Biochemist: The target is a DUF3617 domain-containing protein from a Betaproteobacteria bacterium: MRKWMLVATAVWPLLAQAAQIEPGSWEFTVDMKAEGLGAFQPKPGPIVNTRCITPEQASNPAKVMSEAGARGECQFSNERDTGSEFSFDVRCKGRVPMEGSGKMRYSATTMDGDISLDGDAQGMRFTTRSHVSAKRLGPCTS

The starting minibinder has 64 residues: NNHHKMSIKKMIAMALLTNAFLADLILDIIEQIKKNGKVTPEELMEIYRKEFKEFQKDLEKLQQ

Predicted starting complex, target first:
């Protein structure tokens, strides 16, 4: 009994390495800018959105992206997840095709990271840079 | 584990829709300048309203 208790105690913190995103009400903030357009560098203000995330709602992000039409249809590749950081390459189809990469640091209740995408709007090349943060506010409310 | 990755991807997809919104704004402004030589403040506001409305629709679909 004592040997098993010592092993269990030592292993518990290590078993928490892959934090799962906790369901609940989450606030998302996206702050972004475009670069590479010379003096024209649009920077819309931060976009803040709150939503309820359930385990079941994670089931089909590809369907939702394809239903948005040409916008937001994206495919991920070179995915890497350390248990606290998720990194990826991404290619998105749409009116303005875009490709790039992102890195998201996360815990059960927070997400914070950056996404950089290169686009080509009728021969004008540009880069979008987005800072993404999210935090869980608590249980979902009706 | 697939559920965990799908939740993270859904959160990232929201951010990618925001990037698509900005990209479409840039394209619309470029097209307007090519057509008319300039973009008036009123035209810019109309372009923004149109694209923001489409963005909100896409975001609602993603959240379902």
């Amino acid at each position: 009994m004592r040997k098993w208790m010592l092993v269990a105690t030592a292993v518990w913190p290590l078993l928490a390495q892959a934090a799962q995103i906790e369901p609940g009400s989450w606030e998302f903030t996206v702050d972004m800018k475009a670069e590479g357009l010379g003096a024209f560098q649009p920077k819309p203000g931060p976009i803040v959105n709150t939503r309820c995330i359930t385990p079941e709602q994670a089931s089909n992000p590809a369907k939702v992206m394809s239903e948005a039409g040409a916008r937001g249809e994206c495919q991920f590749s070179n995915e890497r997840d350390t248990g606290s950081e998720f990194s990826f390459d991404v290619r998105c189809k749409g009116r303005v095709p875009m490709e790039g990469s992102g890195k998201m640091r996360y815990s059960a209740t927070t997400m914070d990271g950056d996404i950089s995408l290169d686009g080509d709007a009728q021969g004008m090349r540009f880069t979008t840079r987005s800072h993404v943060s999210a935090k869980r506010l608590g249980p979902c409310t009706s | 584990n697939n559920h965990h990755k799908m939740s993270i991807k859904k959160m990232i997809a929201m951010a990618l829709l925001t990037n698509a919104f900005l990209a479409d704004l840039i394209l619309d402004i470029i097209e307007q300048i090519k057509k008319n030589g300039k973009v008036t403040p009123e035209e810019l506001m109309e372009i923004y309203r149109k694209e923001f409305k489409e963005f909100q629709k896409d975001l609602e679909k993603l959240q379902q």

Where do they meet?

Structural biologist: The binder's first helix lies along a largely hydrophobic face of the target's strands, with its second helix alongside. The target's Arg51, Arg71, Glu79 and Arg95 add charge. All structures and binding effects here are computed and would need confirming by experiment.

Biochemist: In the first helix, binder Ala20 only grazes target Arg71. Does p.Ala20Ile make a better binder?

Structural biologist: Yes, a far better one by prediction, so it becomes the parent. Ile20 rests against target Met98, probably filling hydrophobic space that alanine cannot reach.

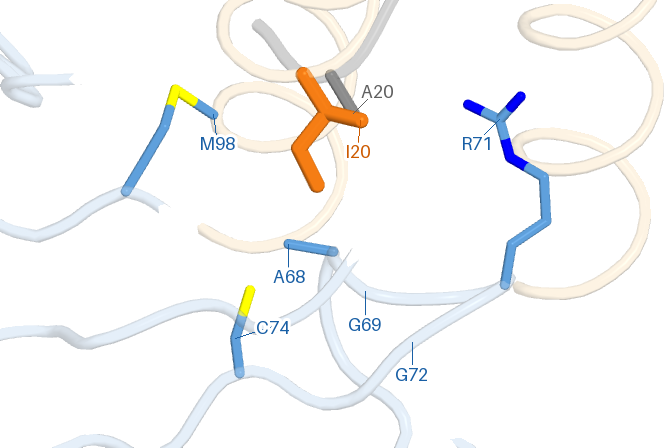
The p.Ala20Ile change near Arg71 and Met98, with the old side chain gray, the new one orange and target residues blue. Dashes in these pictures mark polar contacts in a single prediction; the description keeps to bonds found in a majority of the models.

Biochemist: Binder His4 touches target Gln20 and hydrogen-bonds to Asp81, Tyr106 and the Ala19 backbone. Does binding rise with p.His4Pro?

Structural biologist: No, predicted binding stays flat, and the parent is kept. Proline sits against target Ala19 and Gln20 without those hydrogen bonds, so they seem dispensable.

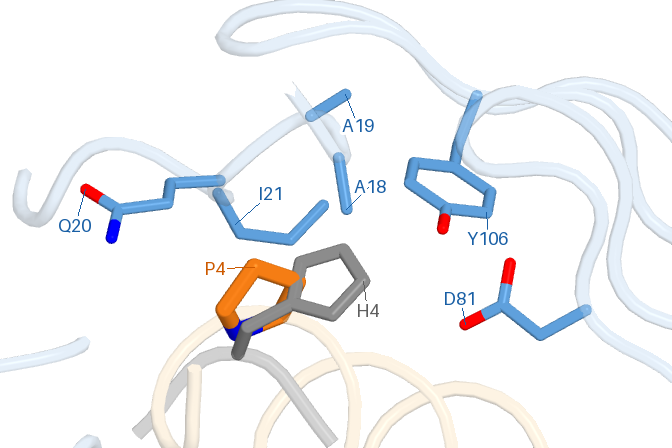
The p.His4Pro change with target Ala19, Gln20, Asp81 and Tyr106.

Biochemist: Binder Asp24 forms salt bridges with target Arg71 and Arg95. Would p.Asp24Asn destabilise the complex?

Structural biologist: No, modelled stability is about the same. Asparagine only brushes the arginines; perhaps binder Glu51, which pairs with both, suffices.

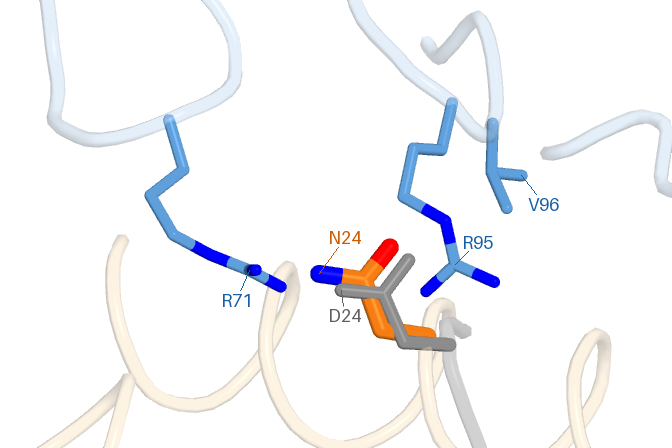
The p.Asp24Asn change with target Arg71, Arg95 and Val96.

Biochemist: Binder Lys34 hydrogen-bonds to target Gln122, and Glu54, in the second helix, lies against target Arg71. Do p.Lys34Val and p.Glu54Trp together make association less stable?

Structural biologist: Yes, in the prediction. Valine loses the hydrogen bond, while tryptophan still meets Arg71 but offers no complementary charge. Either could be responsible.

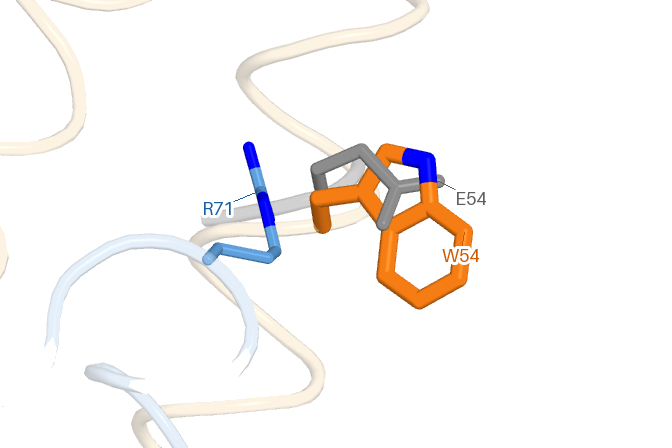
The p.Glu54Trp change beside target Arg71.

Biochemist: Binder Ile8 nestles among target Ile21, Phe86, Tyr106 and Met111. Is p.Ile8Ser an improvement?

Structural biologist: No, it is predicted to bind more poorly. Serine hardly reaches the pocket walls and is probably too small and polar for them.

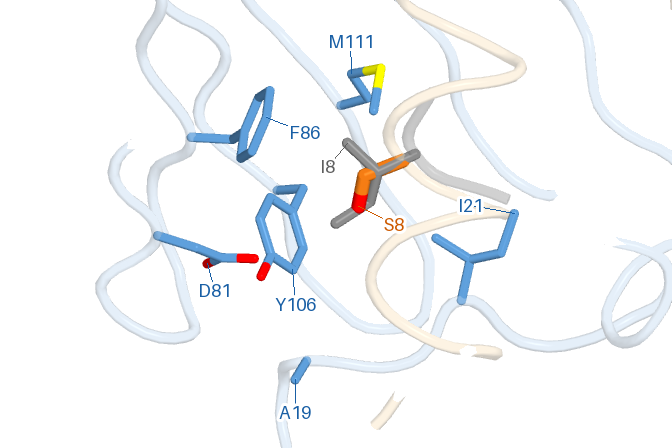
The p.Ile8Ser change among target Ile21, Phe86, Tyr106 and Met111.

Biochemist: In the second helix, Glu51 pairs with target Arg71 and Arg95, while Lys61 has no lasting partner. Does binding rise with p.Glu51Tyr and p.Lys61Trp?

Structural biologist: No, predicted binding falls sharply. Tyr51 manages a hydrogen bond to Arg95, Trp61 meets target Glu67, and binder Glu31 also loses its Arg95 salt bridge. The lost charge pairing may explain it, though neither change is isolated.

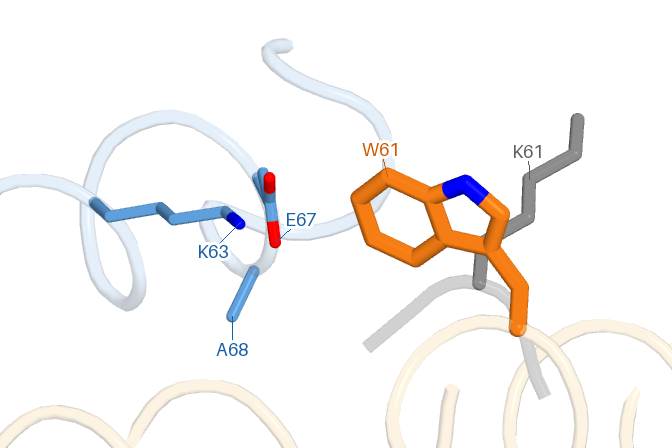
The p.Lys61Trp change near target Lys63, Glu67 and Ala68.

Biochemist: Binder Leu25 just skims target Pro44. Would p.Leu25Met destabilise the complex?

Structural biologist: No, computed stability is much the same. Methionine finds no consistent partner, suggesting this position contributes little.

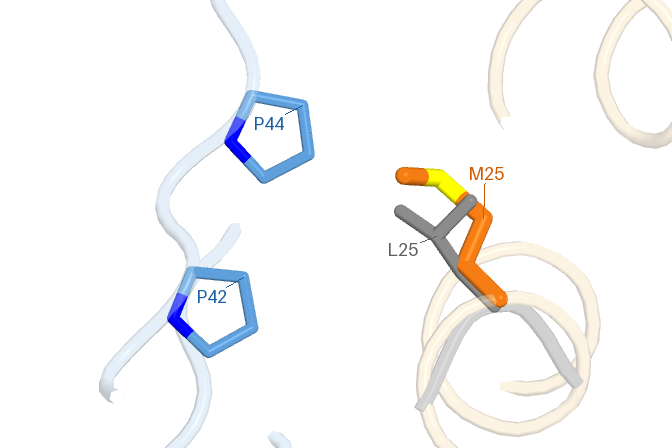
The p.Leu25Met change near target Pro42 and Pro44.

Biochemist: Binder Leu27 contacts target Arg95, Val96, Ala121 and Gln122. Does p.Leu27Asn weaken the association?

Structural biologist: No, it is predicted to be about as stable. Asparagine still meets Val96 and Ala121 and hydrogen-bonds to Gln122, which may offset the lost hydrophobic surface.

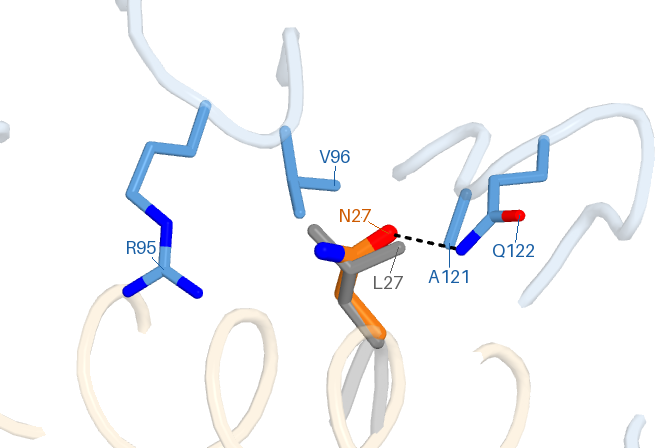
The p.Leu27Asn change with target Arg95, Val96, Ala121 and Gln122.

Biochemist: The binder's terminal Gln64 makes no regular contact. Does p.Gln64Ile give a better binder?

Structural biologist: No, the two are on par in the model. Isoleucine merely grazes target Asn60, probably burying little.

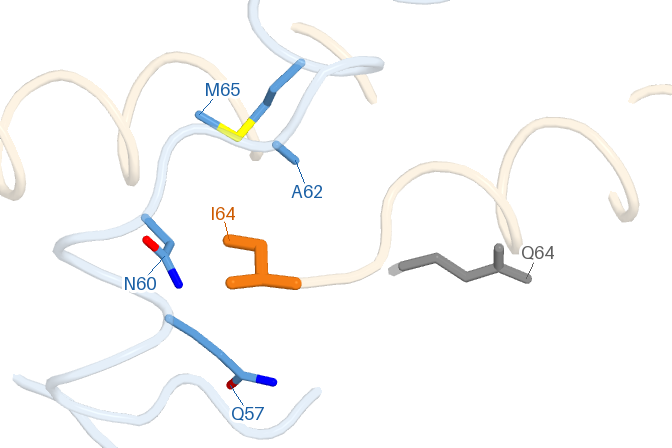
The p.Gln64Ile change near target Asn60 and Met65, with the old binder overlaid on the new pose.

Biochemist: Binder Leu22 is surrounded by target Met32, Lys33, Ala34, Pro42, Pro44 and Thr128. Does binding rise if p.Leu22Val joins p.His4Pro, which replaces the histidine beside target Tyr106?

Structural biologist: No, predicted binding falls. Pro4 sits as it did before, and Val22 retains only Met32. Since proline alone is neutral, the shorter valine is the likely cause.

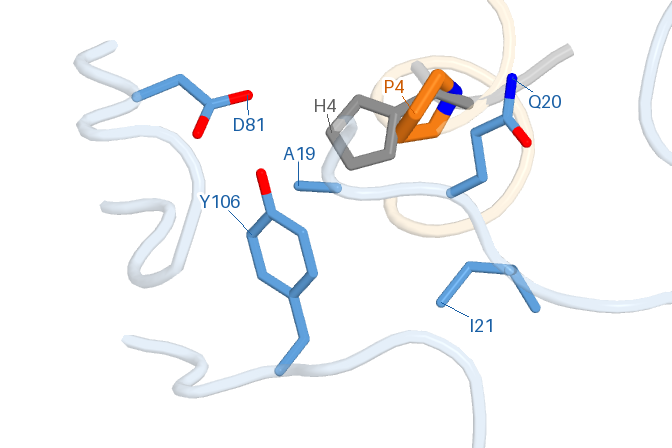
The p.His4Pro change with target Ala19, Gln20 and Tyr106.

Biochemist: Binder Ile12 lies against target Phe76, Phe86, Phe88 and Met104. Would p.Ile12Arg destabilise the complex?

Structural biologist: No, expected stability is about unchanged. Arginine still touches the phenylalanines and forms a salt bridge with target Glu79. Its hydrocarbon stem apparently stands in for isoleucine while its charge finds a partner.

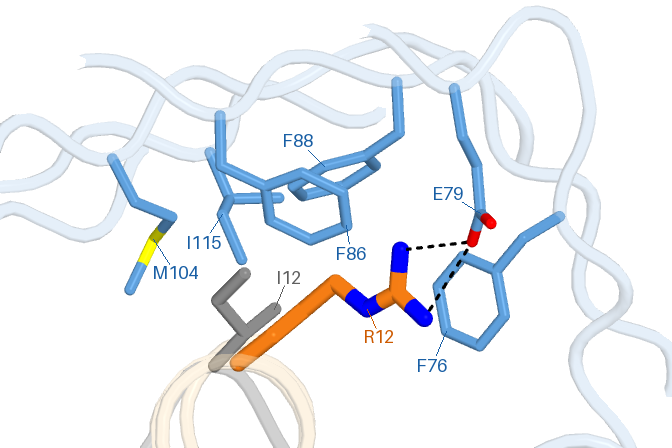
The p.Ile12Arg change with target Phe76, Glu79, Phe86 and Phe88.

Biochemist: Binder His3 brushes target Pro55 and Ala58; Lys9 touches target Phe76 and Phe86 and pairs with Glu79. Do p.His3Asn and p.Lys9Met make association less stable?

Structural biologist: No, predicted association becomes more stable, and this variant is the new parent, with Ile20 retained. Asn3 settles against Pro55, while Met9 gives up the salt bridge, keeps both phenylalanines and adds target Pro61. An uncharged chain may suit that aromatic patch, but the credit cannot be divided.

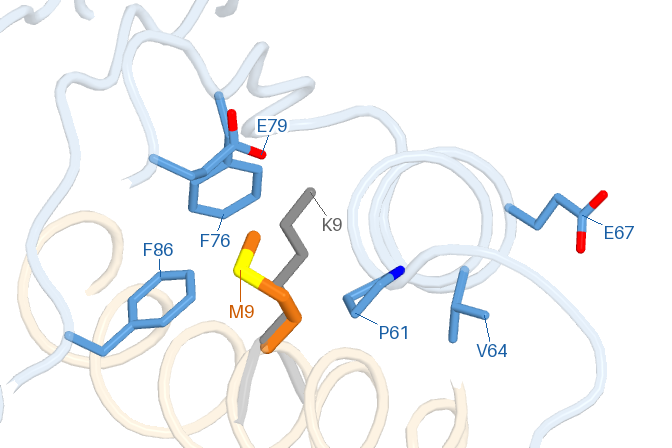
The p.Lys9Met change with target Pro61, Phe76, Glu79 and Phe86.

Biochemist: Binder Met6 contacts target Ser59, Asn60 and Pro61, and Ile29 contacts target Phe40. Do p.Met6Tyr and p.Ile29Val improve on this parent?

Structural biologist: No, they are predicted to be on par. Tyrosine trades Asn60 for target Gln57, and valine still reaches Phe40, so the packing seems comparable.

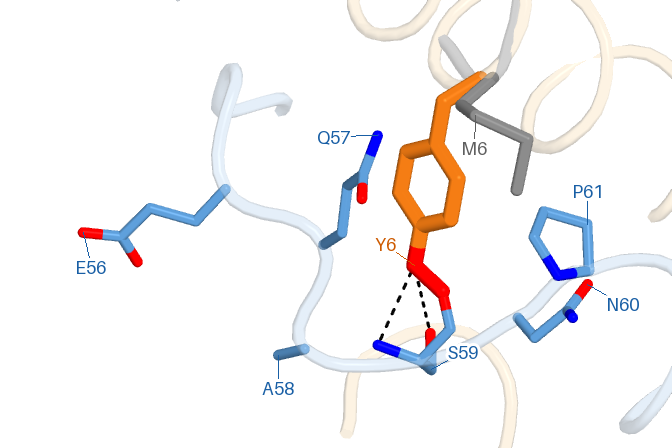
The p.Met6Tyr change with target Gln57, Ser59, Asn60 and Pro61.

Biochemist: Binder Ser7 sits against target Ile21. Does binding rise with p.Ser7Ala?

Structural biologist: No, computed binding stays level. Alanine keeps the contact, suggesting the hydroxyl is unnecessary.

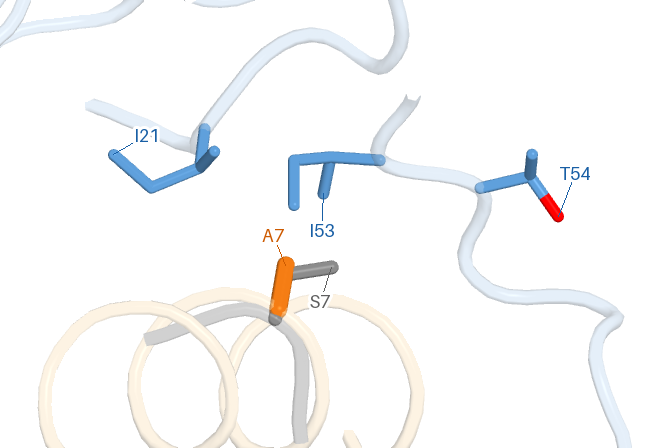
The p.Ser7Ala change with target Ile21, Ile53 and Thr54.

Biochemist: Binder Lys5 only skims target Glu79. Would p.Lys5Ser destabilise the complex?

Structural biologist: Yes, the prediction is a less stable complex. Serine grazes target Asp81, and neighbouring binder Asn3 and His4 lose contacts. Lysine may favor this acidic patch or steady the helix; its own contacts don't explain the drop.

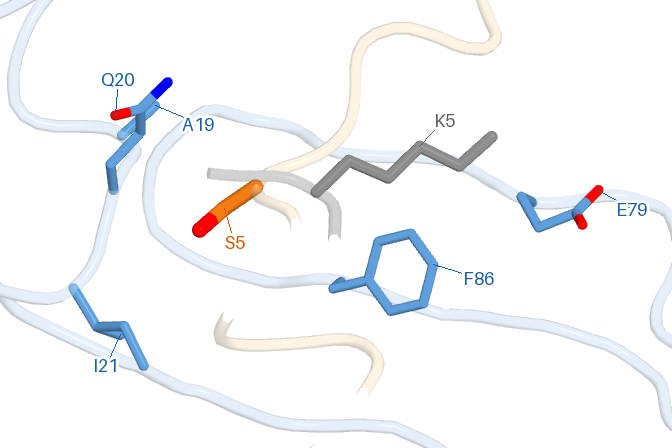
The p.Lys5Ser change near target Ile21, Glu79 and Phe86.

Biochemist: Binder Ile8 occupies the pocket of target Ile21, Phe86, Tyr106 and Met111. Does p.Ile8Met weaken the association?

Structural biologist: No, modelled stability is similar. Methionine keeps the same partners. Given the serine result, hydrophobic bulk seems to matter more than exact shape.

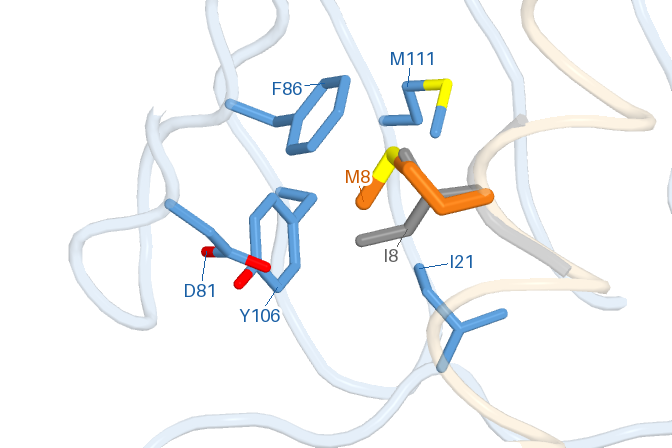
The p.Ile8Met change among target Ile21, Phe86, Tyr106 and Met111.

Biochemist: Binder Ala13 touches target Met65, and Gln63, in the tail, touches target Arg51. Do p.Ala13Asn and p.Gln63Leu make a better binder?

Structural biologist: No, a poorer one by prediction. Leucine still meets Arg51, while asparagine makes only glancing contact with target Val64, Met65 and Phe76. A polar amide may fit badly there, but either change could be the cause.

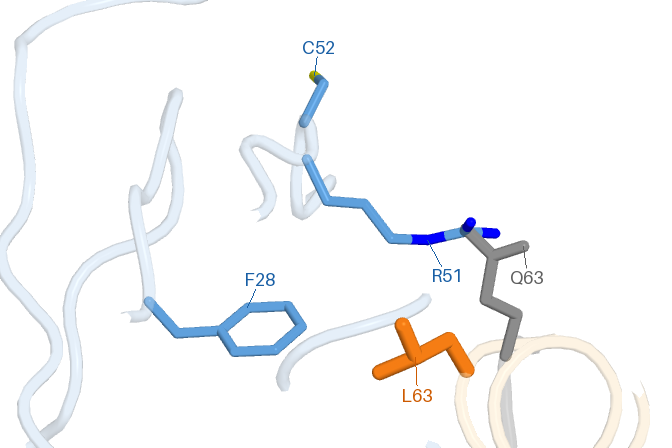
The p.Gln63Leu change with target Phe28, Arg51 and Cys52.

Biochemist: Binder Leu16 contacts target Met65, Cys74, Phe76, Cys92, Ile115 and Leu117, and Lys34 hydrogen-bonds to target Gln122. Does binding rise with p.Leu16Val and p.Lys34Met?

Structural biologist: No, predicted binding is flat. Valine keeps Met65 and Phe76 and adds target Phe88, perhaps enough hydrophobic contact. Methionine loses the hydrogen bond, hinting that p.Glu54Trp matters more in the earlier pair with p.Lys34Val.

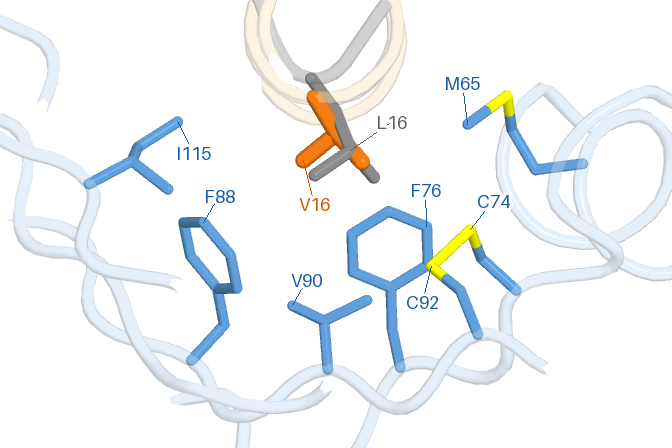
The p.Leu16Val change with target Met65, Cys74, Phe76 and Phe88.

Biochemist: Binder Glu51 pairs with target Arg71 and Arg95, and Glu54 lies against Arg71. Would p.Glu51Ile and p.Glu54Gln destabilise the complex?

Structural biologist: Yes, destabilisation is predicted. Isoleucine scarcely reaches Arg95, and glutamine has no stable contact. Every variant removing either glutamate fares worse, suggesting their charge matters, although neither is changed alone.

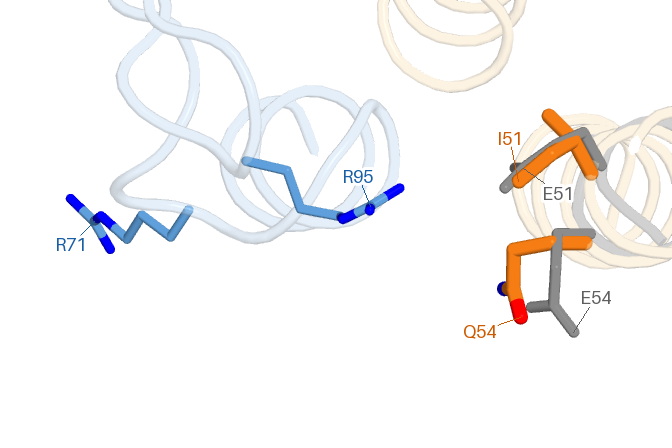
The p.Glu51Ile and p.Glu54Gln changes near target Arg71 and Arg95.

Biochemist: Which design is best overall?

Structural biologist: The parent carrying p.Ala20Ile, p.His3Asn and p.Lys9Met, which has a confidently modelled interface and is predicted to bind far better than the start: NNNHKMSIMKMIAMALLTNIFLADLILDIIEQIKKNGKVTPEELMEIYRKEFKEFQKDLEKLQQ

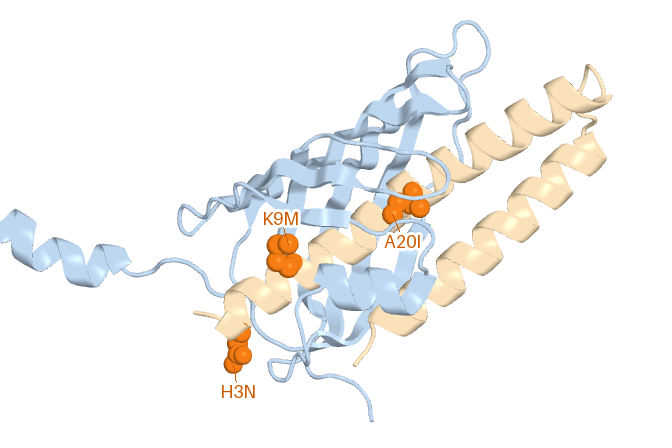
The final complex, with the target pale blue, the binder pale orange and side chains that differ from the start as orange spheres.

Biochemist: What does this target want from a binder?

Structural biologist: The predictions favor hydrophobic side chains along the first helix: isoleucine at 20 against target Met98, isoleucine or methionine at 8 by target Phe86 and Tyr106, and leucine at 22 between target Met32 and Pro42. They also favor Met9 on the target's phenylalanines in combination with Asn3, and keeping binder Lys5, Glu51 and Glu54, the glutamates facing the target's arginines.

They disfavor shrinking binder positions 5, 8 or 22, the variants that remove those glutamates, and Asn13 combined with Leu63. Polar replacements appear tolerable at 12 and 27, where each finds a partner, and changes at the fringe positions 25 and 64 bring no predicted gain.